# Nanobody binding to a four helix bundle protein

The target is a four helix bundle protein from the Bacteroidota/Chlorobiota group. Its binding site spans two helical stretches and their adjoining loops.

Target sequence: MDFREARELFEELSRTRQQELLADLIESAVRYARIRANWYLADPEGRREMEELRTRAHNALIDNFNILARNMRKEGEDIGWWQRLGQNRQRIGDFACYIHCILGLKAG

Starting nanobody: QVQLVESGGGLVQAGGSLRLSCTASGRTDDIFIIAWFRQAPGKERDRVSAISLNVGIAWYHDSVKGRFTISRDNAKNTVYLQMNSLKPEDTAVYYCAAILKENREDPDNFGYWGQGTQVTVSS

In silico complex, binder last:
């Protein structure tokens, strides 16, 4: 996933009426992006030590995607963005990192 | 391909400061991590600091933590290493290196290297 694709998806998603659920999603995305970055920067021992944390952060983000998409669909909003993103682990991680970047957030 | 160019090295007295720059060109959107390495004469090349370009999170070797700060300016495709409270033991050739997104499955193997910049800290 490149930055242009991520920006377009996030702009579309940002128009949702489900703003509280979107805020929950963003929070879990930012948290996951930071954990994922630390994982890549660590040595092999550090990566093993963080693997459970990384998996839990990823799964929490997926749960929030599913919760948001389900509620958008229930309220008649388009959820094509979720299908276009897909649940590929690398795409989810890249999107989380791009959300962090798009919002202009500082490292931790 | 990616090209990396270091600058900002020089001679400084112990306790002094220097700021190194690493400017990237070419496939800069594909860079995932930039790191600074150093190699003193007769020693192995060691990783000093690294930064995740998308998130901006930094890593520091214990020997420089609290003294060195890595930062990025994505608009300029440049990573900086601010080196404060320099010691004679910091004397080395400093290299910047990069891992691309396509190579992130091997995050210990840096495939792109600058030519290096000399840092000399006199007592």
């Amino acid at each position: 996933m490149d930055f242009r694709e991520a920006r377009e998806l996030f702009e579309e998603l940002s128009r949702t009426r489900q703003q509280e659920l979107l805020a929950d999603l963003i929070e879990s995305a930012v948290r996951y992006a930071r954990i994922r970055a630390n994982w890549y920067l660590a040595d092999p021992e550090g990566r093993r030590e963080m693997e459970e944390l990384r998996t839990r952060a990823h799964n929490a983000l997926i749960d929030n995607f599913n919760i948001l998409a389900r509620n958008m669909r229930k309220e008649g909003e388009d959820i094509g963005w979720w299908q276009r993103l897909g649940q590929n682990r690398q795409r989810i991680g890249d999107f989380a990192c791009y959300i962090h970047c798009i919002l202009g957030l500082k490292a931790g | 391909q990616v090209q990396l160019v270091e600058s900002g090295g020089g001679l400084v007295q112990a306790g002094g400061s220097l700021r190194l720059s690493c400017t990237a060109s070419g496939r800069t959107d594909d860079i995932f991590i930039i790191a600074w390495f150093r190699q003193a004469p007769g020693k192995e090349r060691d990783r000093v600091s690294a930064i995740s370009l998308n998130v901006g999170i930094a890593w520091y070797h214990d020997s420089v933590k609290g003294r060195f700060t890595i930062s990025r300016d994505n608009a300029k495709n440049t990573v900086y290493l601010q080196m404060n409270s320099l010691k004679p033991e910091d004397t080395a050739v400093y290299y910047c290196a990069a891992i691309l997104k396509e190579n992130r499955e091997d995050p210990d193997n840096f495939g792109y290297w600058g030519q290096g910049t000399q840092v000399t800290v006199s007592s």

On the target, Y40 and L41 offer hydrophobic surface, as do A37 and C97, while R36, R47 and D94 supply charge. Numbering is sequential along each chain and follows no antibody scheme.

All structures and binding changes here are computed by a model that evaluates predicted interfaces; none is measured. Each round makes replacements in the template, the best nanobody so far, and they carry forward only if the variant becomes the new template.

## The CDR loops across the site

Round 1, I51V+P107S, is predicted to impair binding severely. In CDR3, serine keeps proline's contact with target R47 and hydrogen-bonds to the backbone of target A42. Neighbouring binder residues gain hydrogen bonds too, but binder D108 loses its salt bridge to target R47, which may outweigh them. Binder position 51 only grazes target L41 either way.

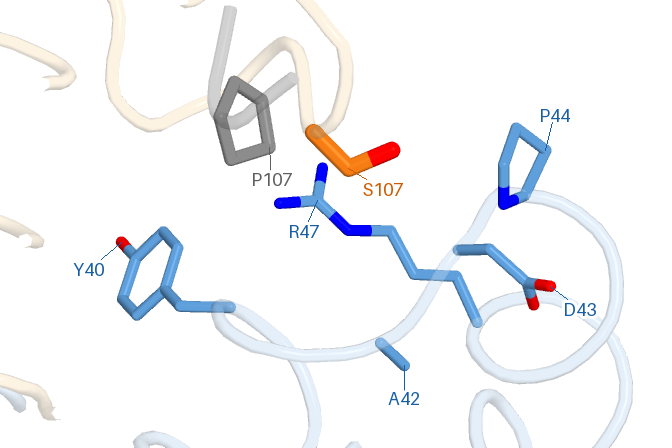
P107S near target A42 and R47, with the old side chain gray, the new one orange and target residues blue. In every panel, a dashed line is a polar contact in that particular model; the description keeps to bonds found in a majority of the models.

With F32G+V55M in round 2, predicted binding is much weaker. Glycine removes the CDR1 ring that rests on target Y40, and binder R104 loses its hydrogen bond to target Q90. In CDR2, methionine keeps valine's partners and adds target A33, apparently without compensating.

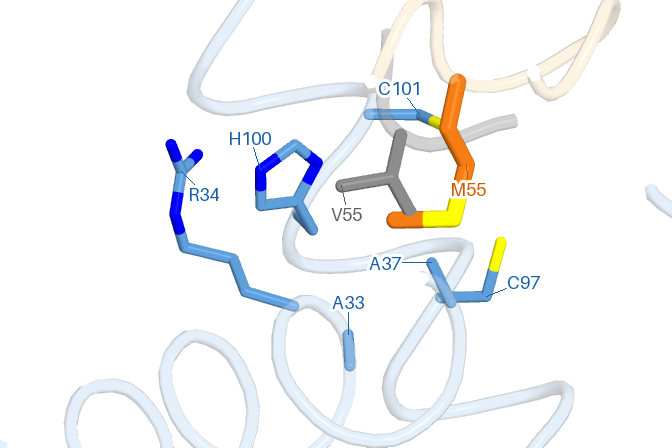
V55M among target A33, A37, C97 and H100.

Round 3 brings V55I+R104L and is expected to hurt badly. In CDR3, leucine still lies against target Y40 but cannot reproduce arginine's salt bridge to target D94 or hydrogen bond to Q90. That loss probably matters more than isoleucine's added contact with target R34.

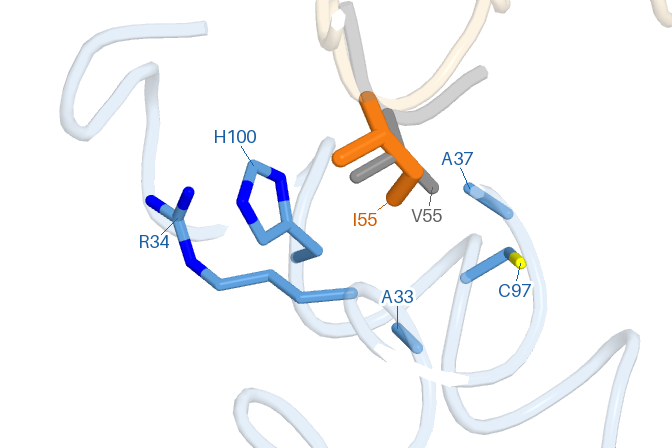
V55I beside target R34, A37, C97 and H100.

I34M+G56D, in round 4, is predicted to diminish binding. Binder position 34 makes no stable contact before or after, while aspartate gives CDR2 a new salt bridge to target K106. These contacts do not explain the decline.

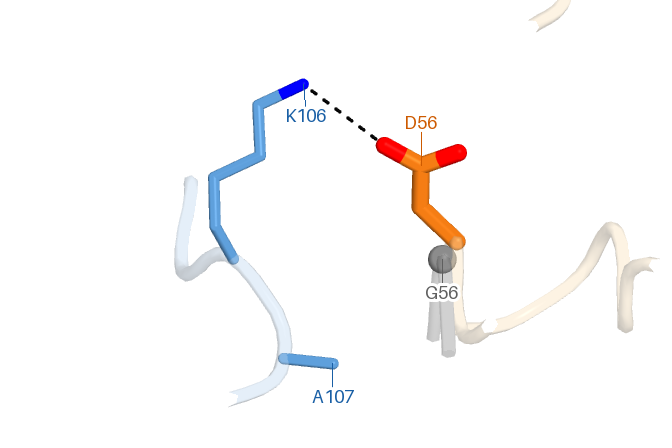
G56D next to target K106 and A107.

## CDR2 on the helices, CDR3 at the charged residues

Round 5, V55I+I57F, is predicted to improve binding and becomes the template. At binder position 57, phenylalanine keeps target R34 and A37, gives up L41, and reaches N38, H100, A107 and G108. Binder position 55 trades target A37 for C101. The broad ring plausibly bridges the helices and the target's tail, though neither replacement is tested alone.

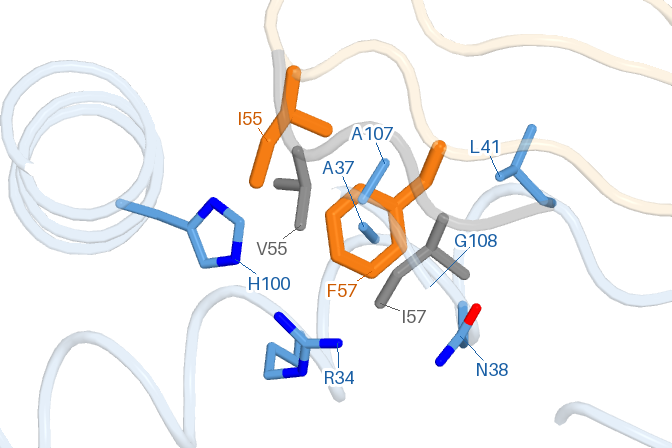
I57F and V55I with target R34, A37, N38, H100 and A107.

In round 6, G56S+D108E is predicted to be very harmful. Serine, like glycine, only brushes target A107. Glutamate retains aspartate's contact with target P44 and salt bridge to target R47. The contacts offer no clear cause, although CDR2 may need glycine's backbone freedom, which would also fit round 4.

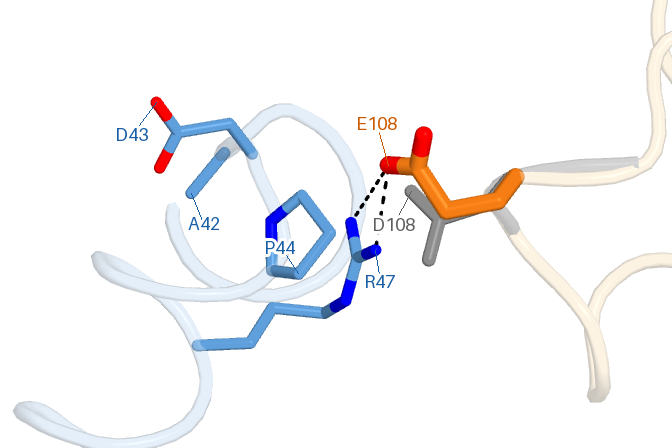
D108E beside target P44 and R47.

Round 7 tries F57L+P107V, and predicted binding is far weaker. Leucine keeps only target R34 among the ring's partners, suggesting that hydrophobicity without reach is insufficient. Valine in CDR3 stays against target R47 but exchanges target W39 for Y40.

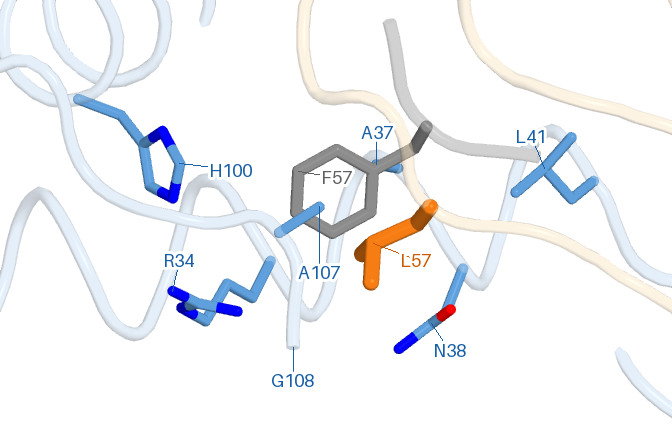
F57L facing target R34, N38, H100 and A107.

I51V+D108N, in round 8, is expected to hurt greatly. Neutral asparagine still meets target P44 but cannot form the salt bridge to target R47, while binder position 51 remains peripheral. As in round 1, new CDR3 hydrogen bonds seem a poor substitute for the charge pair, but both rounds include I51V, which could also be responsible.

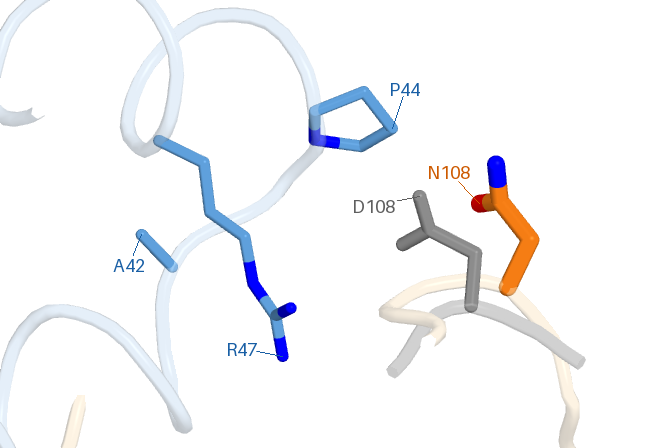
D108N near target A42, P44 and R47.

Round 9, A50V+R104M, is predicted to diminish binding sharply. The variant cannot be placed reliably on the target, so its contacts are unknown. Methionine lacks the charge that pairs with target D94, and valine adds bulk where alanine skims target L41; either could matter.

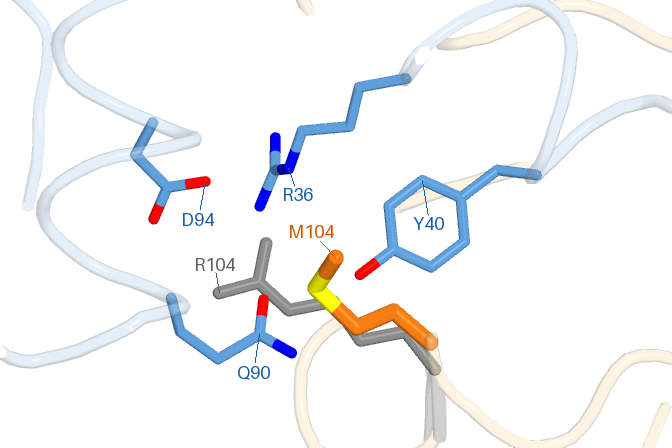
R104M laid onto the template's pose, near target R36, Y40, Q90 and D94.

For I51T+P107Y in round 10, predicted binding is much weaker, and no dependable arrangement emerges. In the template, binder I51 hardly meets the target, whereas P107 nestles against target W39 and R47. Tyrosine may be too bulky there, or the loop may need proline's rigidity.

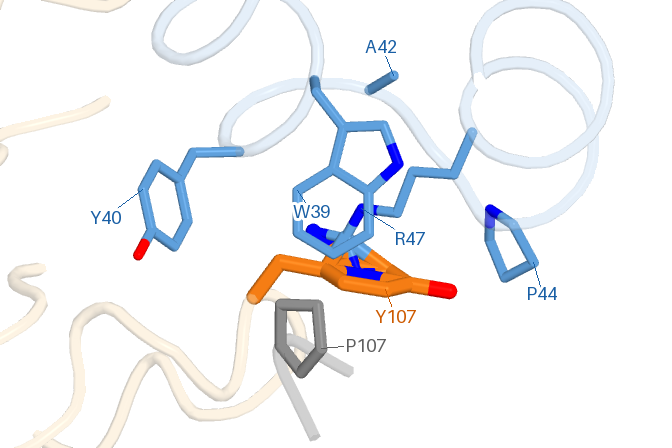
P107Y with target W39, Y40 and R47.

Round 11 makes I55F+F57T and is predicted to impair binding greatly. The ring at binder position 55 keeps target C97 but swaps H100 and C101 for D94 and Y98. Threonine at 57 touches only target A37. An aromatic group at 55 apparently cannot stand in for one at 57.

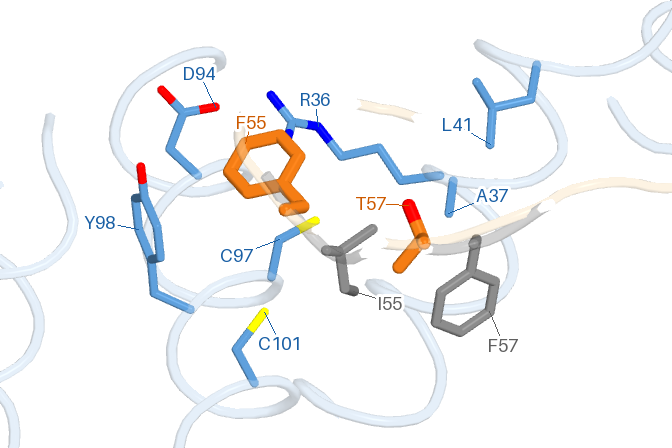
I55F and F57T among target A37, D94, C97 and Y98.

In round 12, R104A+P107G is predicted to be highly harmful, and the binding geometry is uncertain. The pair removes both the charged partner of target D94 and the proline against target W39 and R47, probably leaving CDR3 looser and poorly anchored.

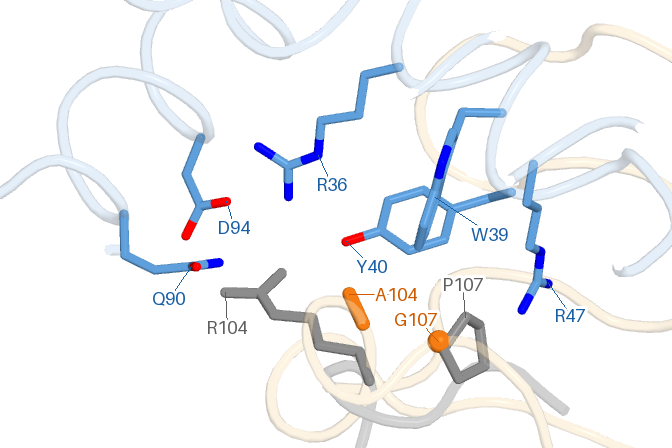
R104A and P107G near target W39, R47, Q90 and D94.

## The Y40 and L41 patch of the target and its surroundings

Round 13, I33V+I55V, is predicted to boost binding and becomes the template. In CDR1, valine preserves isoleucine's contacts with target Y40 and L41. Binder position 55, back to its starting valine, now only skims target C97, H100, C101 and A107. Binder A50 settles onto target L41, and the binder's framework R47 onto target A42 and D43. Binder R104 loses its packing on target Y40 and hydrogen bond to Q90 but keeps its salt bridge. The smaller side chains may let the nanobody sit closer to the target loop.

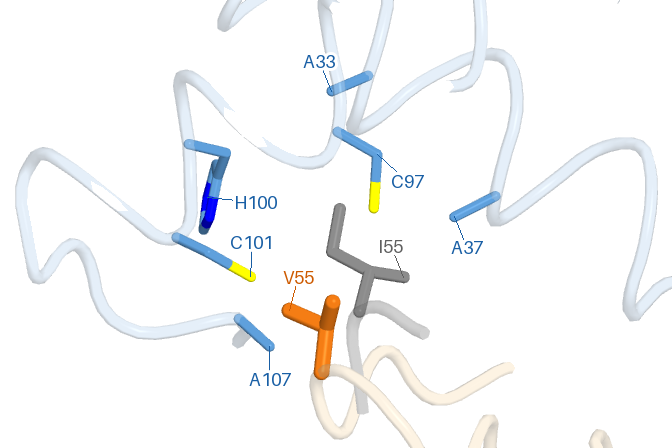
I55V beside target C97, H100, C101 and A107.

F57I+R104A, in round 14, is expected to hurt severely. Isoleucine gains target N38 and L41 but loses A33, H100 and A107, and alanine cannot pair with target D94. The nanobody shifts, and its framework R47 lets go of target A42, suggesting that the replaced side chains help set its orientation.

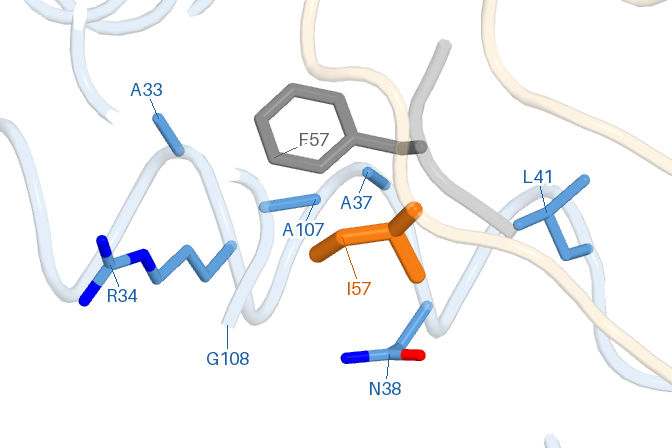
F57I with target R34, A37, N38 and L41.

Round 15 tests F57V+R104A, which is predicted to be harmful. Valine meets target A37, N38 and L41 without reaching H100, and the salt bridge to target D94 again disappears. The nanobody moves, bringing its D29 and D30 against the target's N-terminus, which might explain why the loss is smaller than in round 14.

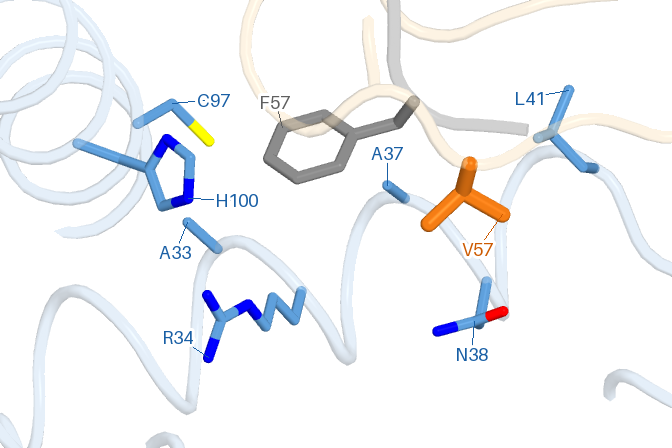
F57V near target A37, N38, L41 and H100.

With W59S+D106N in round 16, predicted binding is far weaker. Tryptophan in CDR2 covers target L41, A42 and D43, whereas serine scarcely reaches L41. The binder's R47 also loses target A42 and D43. Uncovering this stretch likely costs more than losing the faint contact between binder position 106 and target Y40.

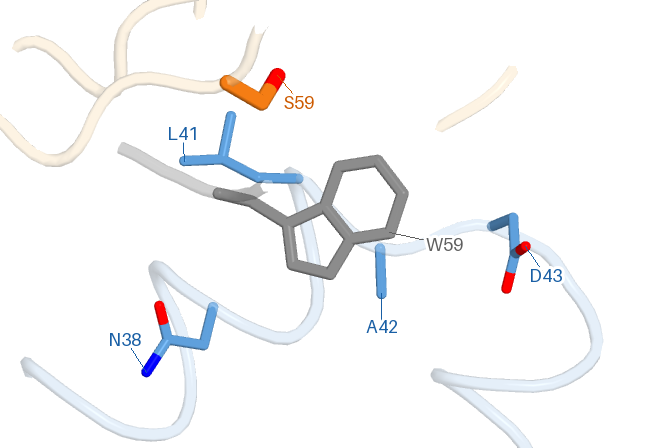
W59S beside target L41, A42 and D43.

Round 17, F32Y+D106F, is predicted to impair binding. Tyrosine rests on target Y40 as phenylalanine does, and binder position 106 remains marginal. The cost may be indirect, since binder R104 loses its salt bridge to target D94 and binder F57 loses target A33.

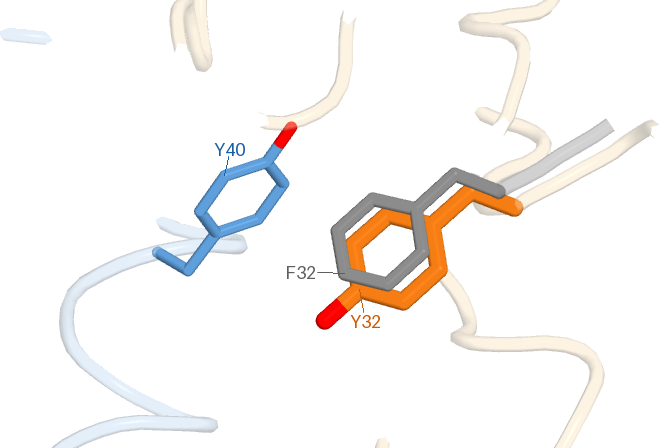
F32Y next to target Y40.

In round 18, N103G+D106G is predicted to diminish binding greatly, and the variant has no reliable placement. Both original residues only brush target Y40, so their role may be to hold CDR3 in a shape that flexible glycines cannot maintain.

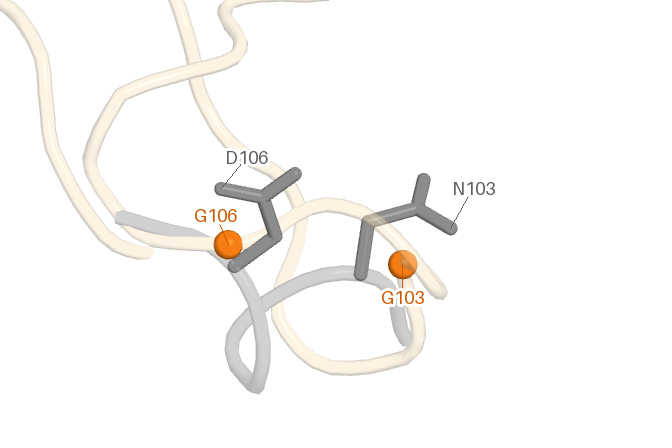
N103G and D106G laid onto the template's pose, with no target residue close enough to draw.

## The whole interface

The best design is the round 13 template, which differs from the start by I33V+I57F. Its modelled interface is confident, and its predicted binding is much stronger than the starting nanobody's.

Final sequence: QVQLVESGGGLVQAGGSLRLSCTASGRTDDIFVIAWFRQAPGKERDRVSAISLNVGFAWYHDSVKGRFTISRDNAKNTVYLQMNSLKPEDTAVYYCAAILKENREDPDNFGYWGQGTQVTVSS

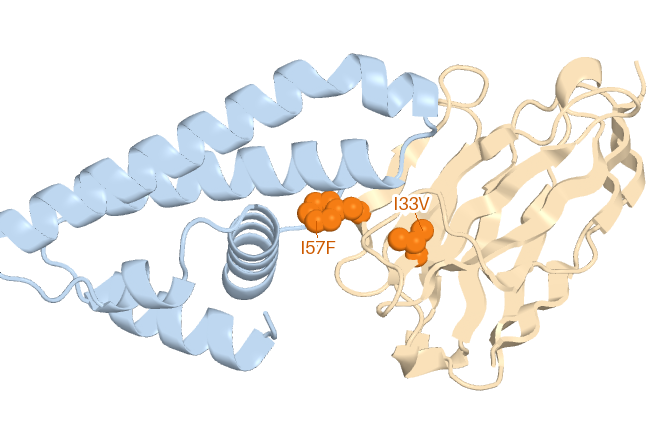
The final complex, with the target pale blue, the binder pale orange and the side chains from I33V+I57F as orange spheres.

Replacements always come in pairs here, so preferences at single positions are inferences. The predictions favor phenylalanine at binder position 57, spanning target R34, A37, H100 and A107, with compact valines at binder positions 33 and 55. They also favor aromatic cover from binder F32 on target Y40 and binder W59 on target L41 to D43, where the binder's R47 hydrogen-bonds to the backbone.

In CDR3, they favor positive R104 opposite target D94, the short acidic D108 opposite target R47, and rigid P107 against target W39, Y40 and R47. They disfavor shrinking the aromatics, neutralizing either salt bridge and adding glycines to CDR3. Variants that replace binder I51, G56 or D106 also fare worse, so a residue with little target contact is not necessarily free to change.